A lone tryptophan marks one edge of the site considered here, a largely helical surface on a transcriptional regulator from an unclassified Methylophaga. The binder is an antibody Fv. All structures and effects on binding are a prediction model's presumably reasonable guesses, and none has been measured.

Target sequence: MKPVNPIDKAIKLAGSQTELARLSDISQAAIWKMAKGHSRCSAESAVKIEKALNGAITRHELRPDLFDAVTAA

Starting binder: VH: EVQLQQSGPELVKPGASVKMSCKASGYIDEFGQMHWVKQKPGQGLEWIGYINPIVNITKYNEKFKGKATLTSDKSSSTAYMELSSLASEDSAVYYCARTNVDGQIAYWGQGTLVTVSA VL: NIMMTQSPSSLAVSAGEKVTMSCKSSQSLYDSYTDKYSLAWYQQKPGQSPKLLIYWASTRASGVPDRFTGSGSGTDFTLTISSVQAEDLAVYYCHQNLDDYTFGGGTKLEIK

A model of the two together, with the target as the first chain:
Amino acid sequence: MKPVNPIDKAIKLAGSQTELARLSDISQAAIWKMAKGHSRCSAESAVKIEKALNGAITRHELRPDLFDAVTAA
Amino acid sequence: EVQLQQSGPELVKPGASVKMSCKASGYIDEFGQMHWVKQKPGQGLEWIGYINPIVNITKYNEKFKGKATLTSDKSSSTAYMELSSLASEDSAVYYCARTNVDGQIAYWGQGTLVTVSA
Amino acid sequence: NIMMTQSPSSLAVSAGEKVTMSCKSSQSLYDSYTDKYSLAWYQQKPGQSPKLLIYWASTRASGVPDRFTGSGSGTDFTLTISSVQAEDLAVYYCHQNLDDYTFGGGTKLEIK
């Protein structure tokens, strides 16, 4: 069982990195960089991804250093 | 192992609407998408759209926006497609098909024949 | 939109012969996330639903005989059947799932 990277989970939930980009209004290049570990997800991007996937992945999961699980609701 | 059972054939009048169903049985991966595909008699396959019932996200082929509406009911493992304002060019077999763990459309229903006739 | 063009539209061969059919896309099907080409092949026998044969350009789906081989890259892809059997009578569709799921027009294979 492999550990699930939050960006990898977001990509799977959306169906592809192209779909996640479309749904979240984040560039595909930025999503690729986050998925490959070349950049970290910003607070703004975490909010966009959570909203795009209707909360199936949370901003807390994406940036636990910036968001508390209880307050993200 | 996933099986898809589609609702029976429909004979409908021009201008009417039809809603067909696709019931999934077996293991249902939380990441899977249910796709819908049109095939006119003797013709090729045409992608209509998909619904991911876990995240409640849909995507439509632009050609079918306003024609097709995709919904799902998680409690019954059933996806639905409604076709509106039916015309003769909508006469076709409509397939539901579900993605596997690799994201490929791999499990197909038997098809629902829709015949639009005056 | 990514356009998919298949050729030939139909062909007829004798059982045991090798068959090659082509699929071309209007743009590269490479997916930088998966590091694969998002190209699949489907078989549809008369009166049946489509069946997945090949995905990621060259990966055989479970239960697909070794005589079916997918190859190609970029925009040019090929399905090869090394020794055609009577049960291979079907229409073969290529399909891209990189962006908006597009099917090619199909290649109808008949057995003489």
């Amino acid at each position: 069982m492999k550990p699930v990277n939050p960006i990898d989970k977001a990509i799977k939930l959306a169906g592809s990195q192209t779909e996640l980009a479309r749904l979240s209004d984040i560039s595909q290049a930025a999503i690729w960089k986050m998925a490959k570990g070349h950049s970290r997800c910003s607070a703004e991007s975490a909010v966009k991804i959570e909203k795009a996937l209707n909360g199936a992945i949370t901003r807390h999961e994406l940036r636990p250093d910036l968001f508390d699980a209880v307050t993200a609701a | 192992e996933v099986q898809l059972q589609q609702s029976g054939p429909e004979l409908v009048k021009p201008g009417a609407s039809v809603k067909m169903s696709c019931k999934a049985s077996g293991y249902i991966d939380e990441f899977g998408q249910m796709h819908w595909v049109k095939q006119k008699p003797g013709q090729g396959l045409e992608w209509i759209g998909y619904i991911n019932p876990i995240v409640n996200i849909t995507k439509y082929n632009e050609k079918f926006k306003g024609k097709a509406t995709l919904t799902s009911d998680k409690s019954s493992s059933t996806a639905y497609m409604e076709l509106s304002s039916l015309a003769s060019e909508d006469s076709a077999v409509y397939y539901c098909a579900r993605t596997n763990v690799d994201g490929q459309i791999a499990y197909w229903g038997q098809g629902t024949l829709v015949t639009v006739s005056a | 939109n990514i356009m998919m063009t298949q050729s030939p539209s139909s062909l007829a061969v004798s059982a045991g012969e090798k068959v090659t059919m082509s699929c071309k896309s209007s743009q590269s099907l490479y997916d930088s996330y998966t590091d694969k080409y998002s190209l699949a092949w489907y078989q549809q026998k008369p009166g049946q639903s489509p069946k997945l044969l090949i995905y990621w350009a060259s990966t055989r789906a479970s239960g697909v005989p070794d005589r079916f081989t997918g190859s190609g890259s970029g925009t040019d892809f090929t399905l090869t059947i090394s020794s055609v059997q009577a049960e291979d009578l079907a229409v073969y569709y290529c399909h891209q799932n990189l962006d908006d799921y597009t099917f090619g027009g199909g290649t109808k294979l008949e057995i003489k």

Binder residues carry the prefix H: or L: for the heavy or light chain and are numbered sequentially along each; target residues have no prefix. Initially, CDR-L1 lies by the tryptophan, W32, while the heavy chain covers L13, L23 and L53. Each mutant is compared with the parent sequence, the best design up to that point.

## Mutant 1

Here H:N56F, H:T58K, L:Y33S and L:L98F are examined. Predicted binding is greatly diminished, and the complex cannot be modelled reliably. Three of the replaced residues only graze the target, but L:Y33 hydrogen-bonds to D8 and rests against I11, Q17 and A35. Serine is too short to span these, making it a plausible but unproven cause.

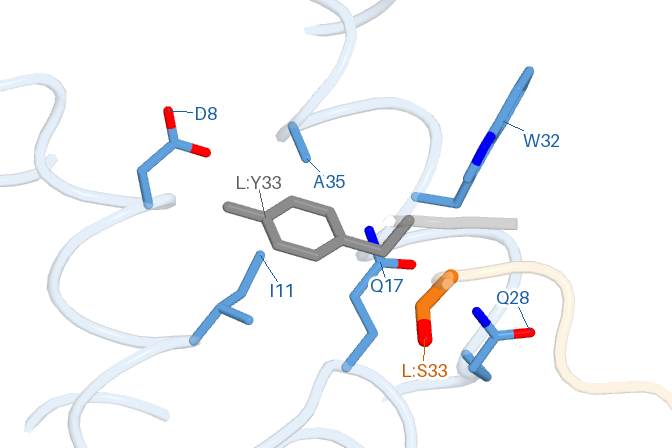
L:Y33S near D8, I11, Q17 and A35, with the old side chain in gray, the new in orange and target residues in blue. Here and below, any dashes link polar atoms that lie close in one sampled model; the text goes by what most predictions agree on, which may be fewer bonds.

## Mutant 2

H:G103M and L:D35E leave the Fv a stronger predicted binder. Neither original residue keeps a regular contact. Methionine in CDR-H3 now lies against K12 and G15, while the longer glutamate in CDR-L1 forms a salt bridge with K36. H:V55 also gains contact with L53. Added reach may help at both positions, and both edits enter the parent sequence.

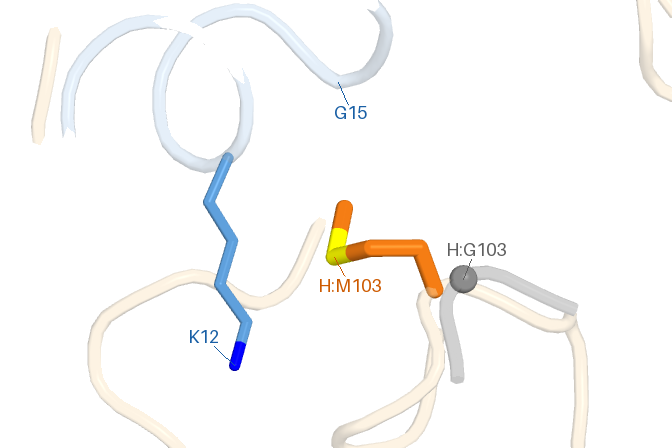
H:G103M beside K12 and G15.

## Mutant 3

For H:K59E with L:L98W, the prediction is, in short, much worse. No credible pose emerges. H:K59 in CDR-H2 normally pairs with E19, so glutamate would turn attraction into repulsion. Bulk at the marginal L:L98 may also matter, since mutant 1 likewise has an aromatic residue there.

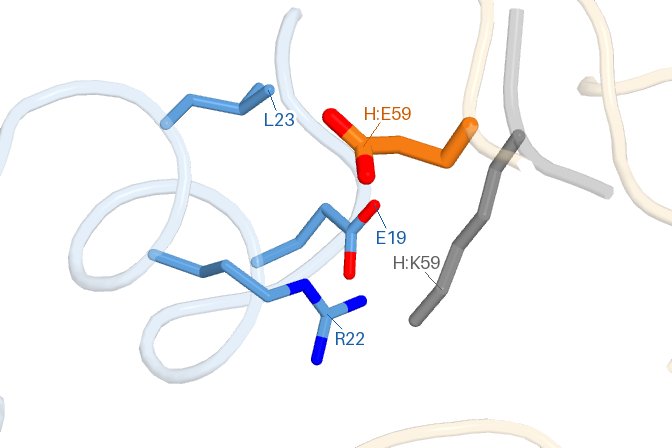
H:K59E with E19, R22 and L23.

## Mutant 4

If H:Q33L and H:V55A are made, the Fv is expected to bind better. Leucine in CDR-H1 only brushes the target, as glutamine did. Alanine gives up valine's contacts with L13 and L53 but keeps the backbone hydrogen bond to N54. Meanwhile, H:Y50 gains a hydrogen bond to the A14 backbone and H:I54 meets L13, suggesting that CDR-H2 settles more closely. Both edits are carried forward.

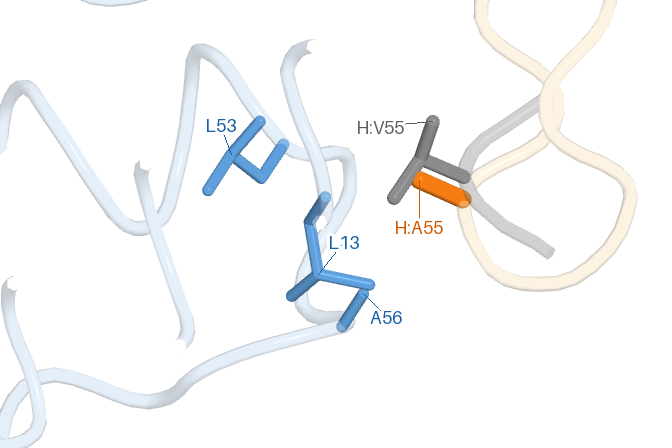
H:V55A among L13, L53 and A56.

## Mutant 5

This mutant combines H:I57N and L:S32T. Computed binding is diminished. Polar asparagine makes only glancing contact with L23 and L53, a hydrophobic pair better suited to isoleucine. Threonine keeps the backbone bond to W32 but loses serine's hydrogen bond to Q17. Either loss could outweigh the contact that H:A55 gains with L53.

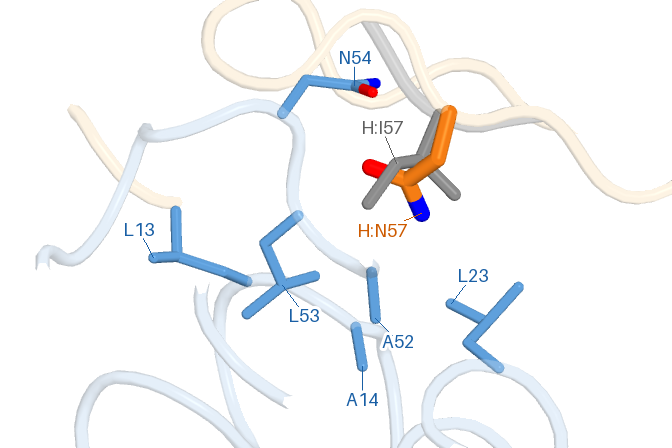
H:I57N near L13, A14, L23 and L53.

## Mutant 6

H:L33P and L:Y101F yield a far weaker predicted binder. Both positions lose their faint contact near G15, and L:S32 loses its bond to Q17, although H:D29 gains a salt bridge with K12. These changes hardly explain so large a drop; proline may distort CDR-H1, or the tyrosine hydroxyl may support the binder's own structure.

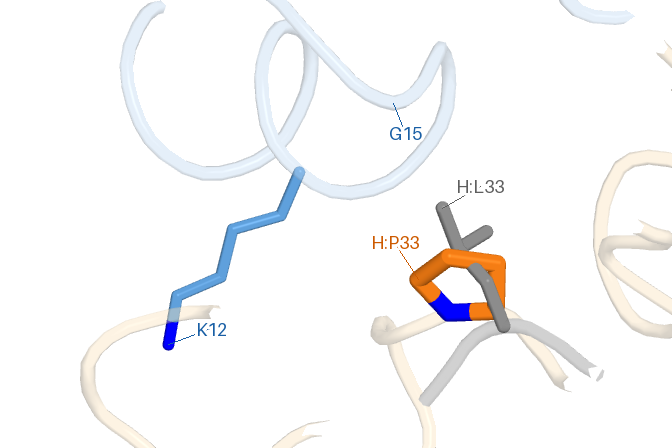
H:L33P beside K12 and G15.

## Mutant 7

The computed verdict on H:L33D, H:N52S, H:K59D and L:Y101R is much worse. The binder adopts a different pose, with H:D33 pairing with R63 and L:R101 bonding to the D65 backbone. The bond from H:N52 to the L13 backbone and the bridge from H:K59 to E19 are gone. The new polar contacts apparently compensate poorly for the original site.

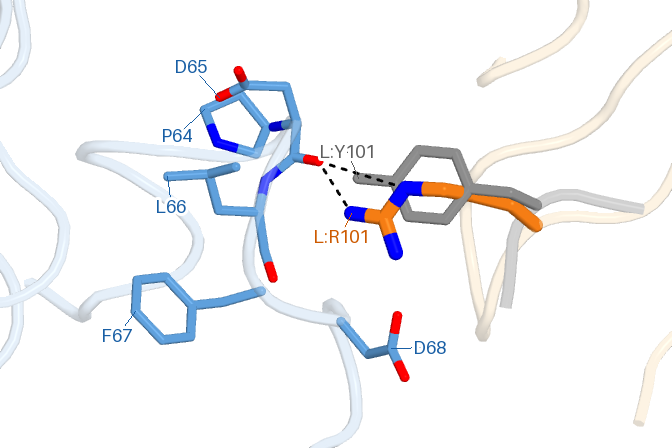
L:Y101R near P64, D65 and L66, with the old binder laid onto the new pose.

## Mutant 8

If H:F31Y and H:N56P are made, predicted binding stays about the same. Tyrosine covers K9, K12 and L13 as phenylalanine does, and also reaches P3. The backbone bond to N54 passes from H:A55 to the new proline. The interface thus appears rearranged without net benefit, and the parent sequence is retained.

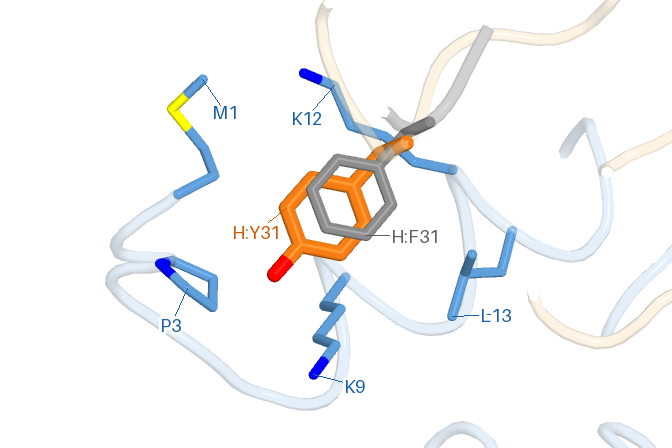
H:F31Y with P3, K9, K12 and L13.

## Mutant 9

Here H:F31L, H:I57V, H:A106E and L:S32N are examined. Predicted binding is enhanced. H:L31 and H:V57 preserve the hydrophobic contacts of their larger predecessors, and H:E106, like alanine, has no lasting contact. L:N32 keeps the bonds to Q17 and W32 and now also lies against the tryptophan. Elsewhere, H:D29 pairs with K12, while H:L33 and H:Y50 close on G15. A snugger overall fit seems likely, though no edit can be credited alone. All four join the parent sequence.

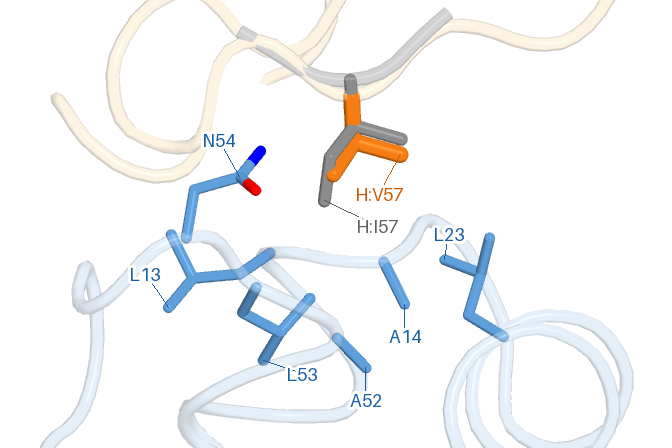
H:I57V near L13, L23 and L53.

## Mutant 10

H:D29N and H:L33E make the Fv a much weaker predicted binder, with no dependable pose. Asparagine lacks the charge that pairs H:D29 with K12. Glutamate brings a charge to where leucine covers G15, which has no side chain to answer it. Both changes could plausibly be costly.

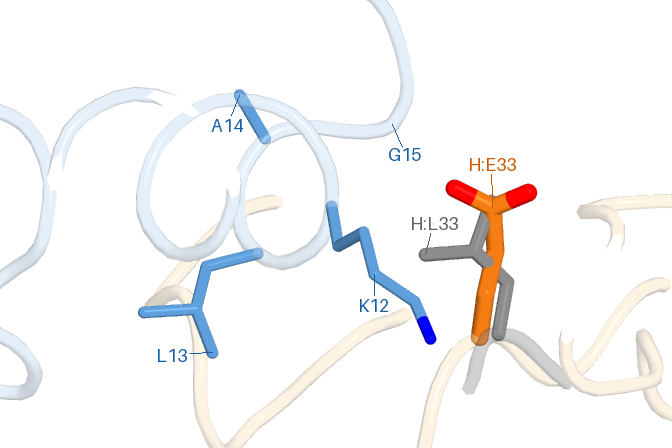
H:L33E near K12 and G15, with the mutant laid onto the earlier design's pose.

## Mutant 11

H:N52D with H:V57I is best summarized as far worse in prediction. The model cannot place the binder with confidence. Isoleucine already served against L23 and L53 in earlier parent sequences, so suspicion falls on aspartate. Unlike the amide of H:N52, its carboxylate cannot donate a hydrogen bond, as a backbone carbonyl at L13 would require.

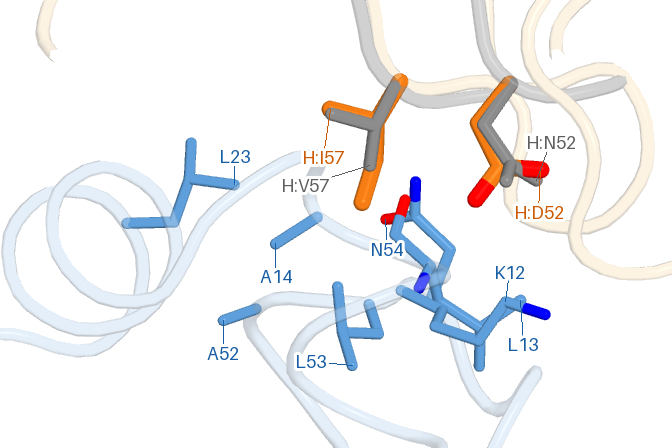
H:V57I and H:N52D near L13, L23 and L53, with the mutant laid onto the earlier design's pose.

## Mutant 12

If H:L31F and L:Y33P are made, the Fv is expected to bind much worse. Phenylalanine touches the same residues as leucine and was tolerated earlier. Proline, the likelier cause, meets Q17 and W32 but loses tyrosine's links to D8, I11, A35 and K36. The heavy chain also loosens, with H:D29 and H:V101 releasing K12 and H:Y50 leaving G15.

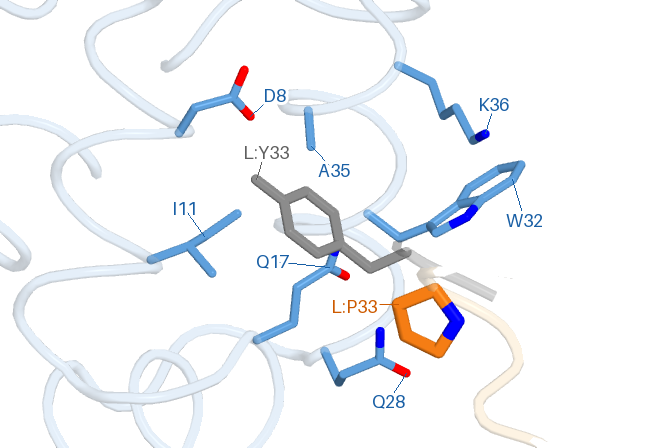
L:Y33P with D8, I11, Q17, W32, A35 and K36.

## Mutant 13

This mutant carries H:L33M, H:A55S, H:V101I and L:Y33H. Modelled binding falls sharply. Histidine retains D8, I11 and Q17 but loses A35 and K36. Methionine shifts from G15 to A14, serine trades contact with L13 and L53 for a bond to the L13 backbone, and isoleucine loses the backbone bond to K12. The H:D29 salt bridge also breaks, so the damage may be cumulative.

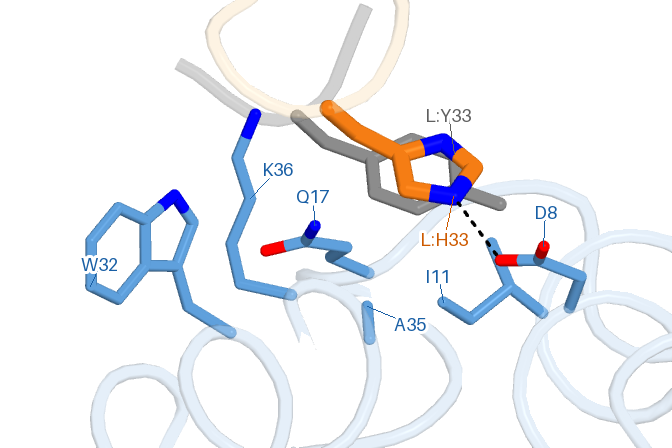
L:Y33H with D8, I11, Q17, A35 and K36.

## Mutant 14

H:D29E, H:L31V, H:Y50D and L:Y33G leave a far weaker predicted binder. Glutamate fails to keep the K12 bridge despite its unchanged charge, and valine no longer reaches K9. Aspartate loses the hold of H:Y50 on A14 and G15, while glycine merely skims Q17, Q28 and W32. Contacts also lapse at H:L33, H:A55 and H:V57, suggesting a general loosening once both tyrosines are gone.

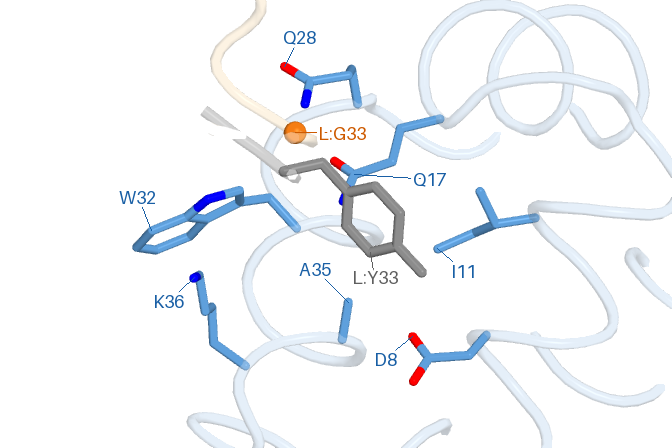
L:Y33G with D8, I11, Q17, Q28 and W32.

## Mutant 15

For H:Y50D together with H:N52E, the forecast is, briefly, much worse. No trustworthy complex results. The original side chains hydrogen-bond to the backbone of A14 and L13, respectively. Their acidic replacements would be poor partners for backbone carbonyls and might also be repelled by E19.

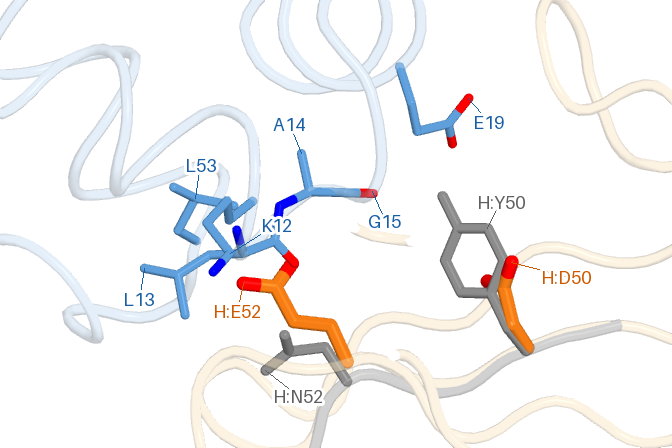
H:N52E and H:Y50D near L13, A14, G15 and E19, with the mutant laid onto the earlier design's pose.

## Mutant 16

If H:M103Y and L:Y33W are made, binding is predicted to be worse. Tyrosine keeps methionine's contacts and adds a bond to the K12 backbone. Tryptophan preserves the bonds to D8 and K36 and reaches K12, but leaves A35. Although L:Y101 gains a bond to the G15 backbone, both H:D29 and H:V101 lose hold of K12. The larger rings may crowd that lysine.

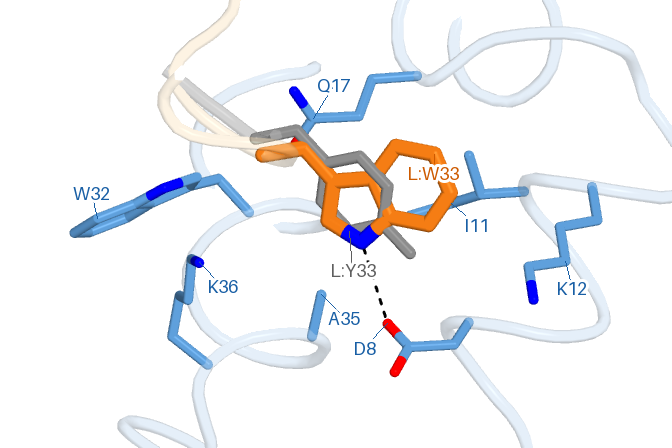
L:Y33W with D8, I11, K12, Q17 and A35.

## Mutant 17

Here H:L33S, H:Y50F, H:N52D and L:Y33H are examined. Predicted binding is severely diminished, and the pose is uncertain. Serine offers G15 less cover, phenylalanine lacks the hydroxyl that bonds to A14, and aspartate and histidine repeat edits from mutants 11 and 13. Their separate costs cannot be resolved.

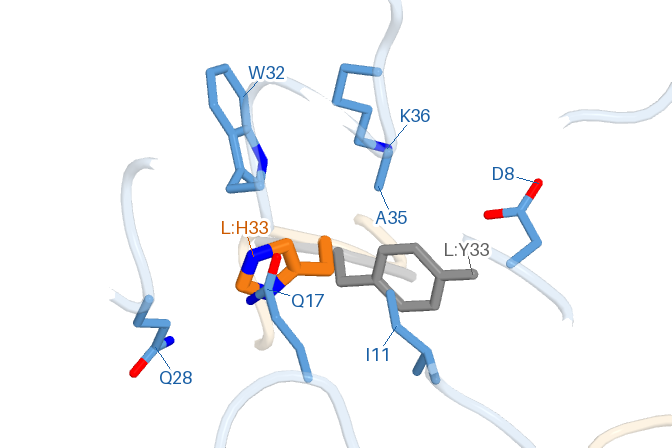
L:Y33H near D8, I11, Q17 and A35, with the mutant laid onto the earlier design's pose.

## Mutant 18

H:I54V, H:A55S, L:N32D and L:Y33T leave the Fv a much weaker predicted binder, again without a convincing pose. The heavy-chain edits reduce the hydrophobic surface offered to L13. In CDR-L1, aspartate puts a charge beside Q17 and W32, and threonine is probably too short to bridge D8 and A35. Both sides of the interface may therefore suffer.

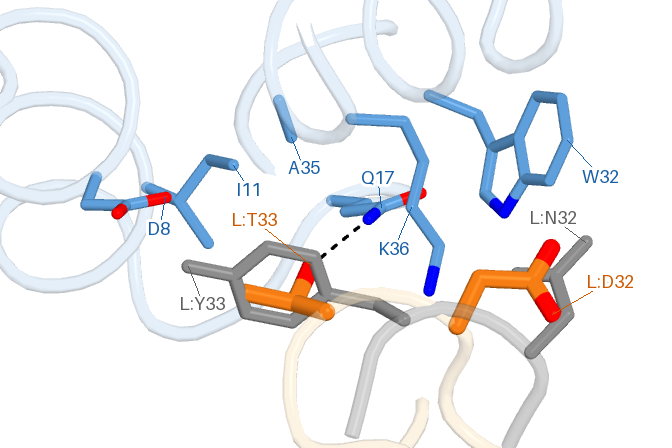
L:Y33T and L:N32D with D8, I11, Q17, W32 and A35.

## What the predictions favor

The best design is mutant 9, which also carries the edits of mutants 2 and 4. It is predicted to bind far better than the starting Fv, with a confidently modelled interface.

Final binder: VH: EVQLQQSGPELVKPGASVKMSCKASGYIDELGLMHWVKQKPGQGLEWIGYINPIANVTKYNEKFKGKATLTSDKSSSTAYMELSSLASEDSAVYYCARTNVDMQIEYWGQGTLVTVSA VL: NIMMTQSPSSLAVSAGEKVTMSCKSSQSLYDNYTEKYSLAWYQQKPGQSPKLLIYWASTRASGVPDRFTGSGSGTDFTLTISSVQAEDLAVYYCHQNLDDYTFGGGTKLEIK

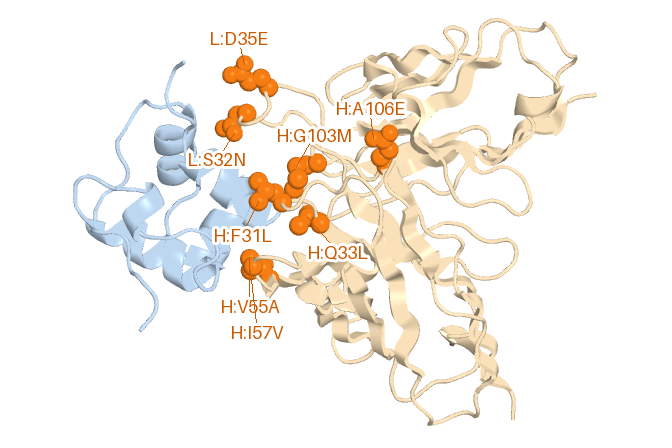
The final complex, with the target in pale blue, the binder in pale orange and side chains that differ from the start as orange spheres.

Because every mutant combines edits, preferences at single positions are inferences. In the light chain, the predictions favor tyrosine at L:33, spanning D8, I11, Q17 and A35; every mutant that replaces it fares worse. Beside it, asparagine at L:32 suits Q17 and W32.

In the heavy chain, they favor modest hydrophobic side chains over the target's leucines: H:L31, H:I54, H:A55 and H:V57. H:L33 and H:M103 cover G15, while H:Y50 and H:N52 supply hydrogen bonds to the neighboring backbone, and the backbone of H:V101 holds K12. Complementary charges complete the site, with H:D29 facing K12, H:K59 facing E19 and L:E35 facing K36.

The predictions disfavor acidic residues at H:33, H:50, H:52 and H:59, a polar residue at H:57, small residues or proline at L:33, and possibly aromatic bulk at L:98 or additional bulk around K12.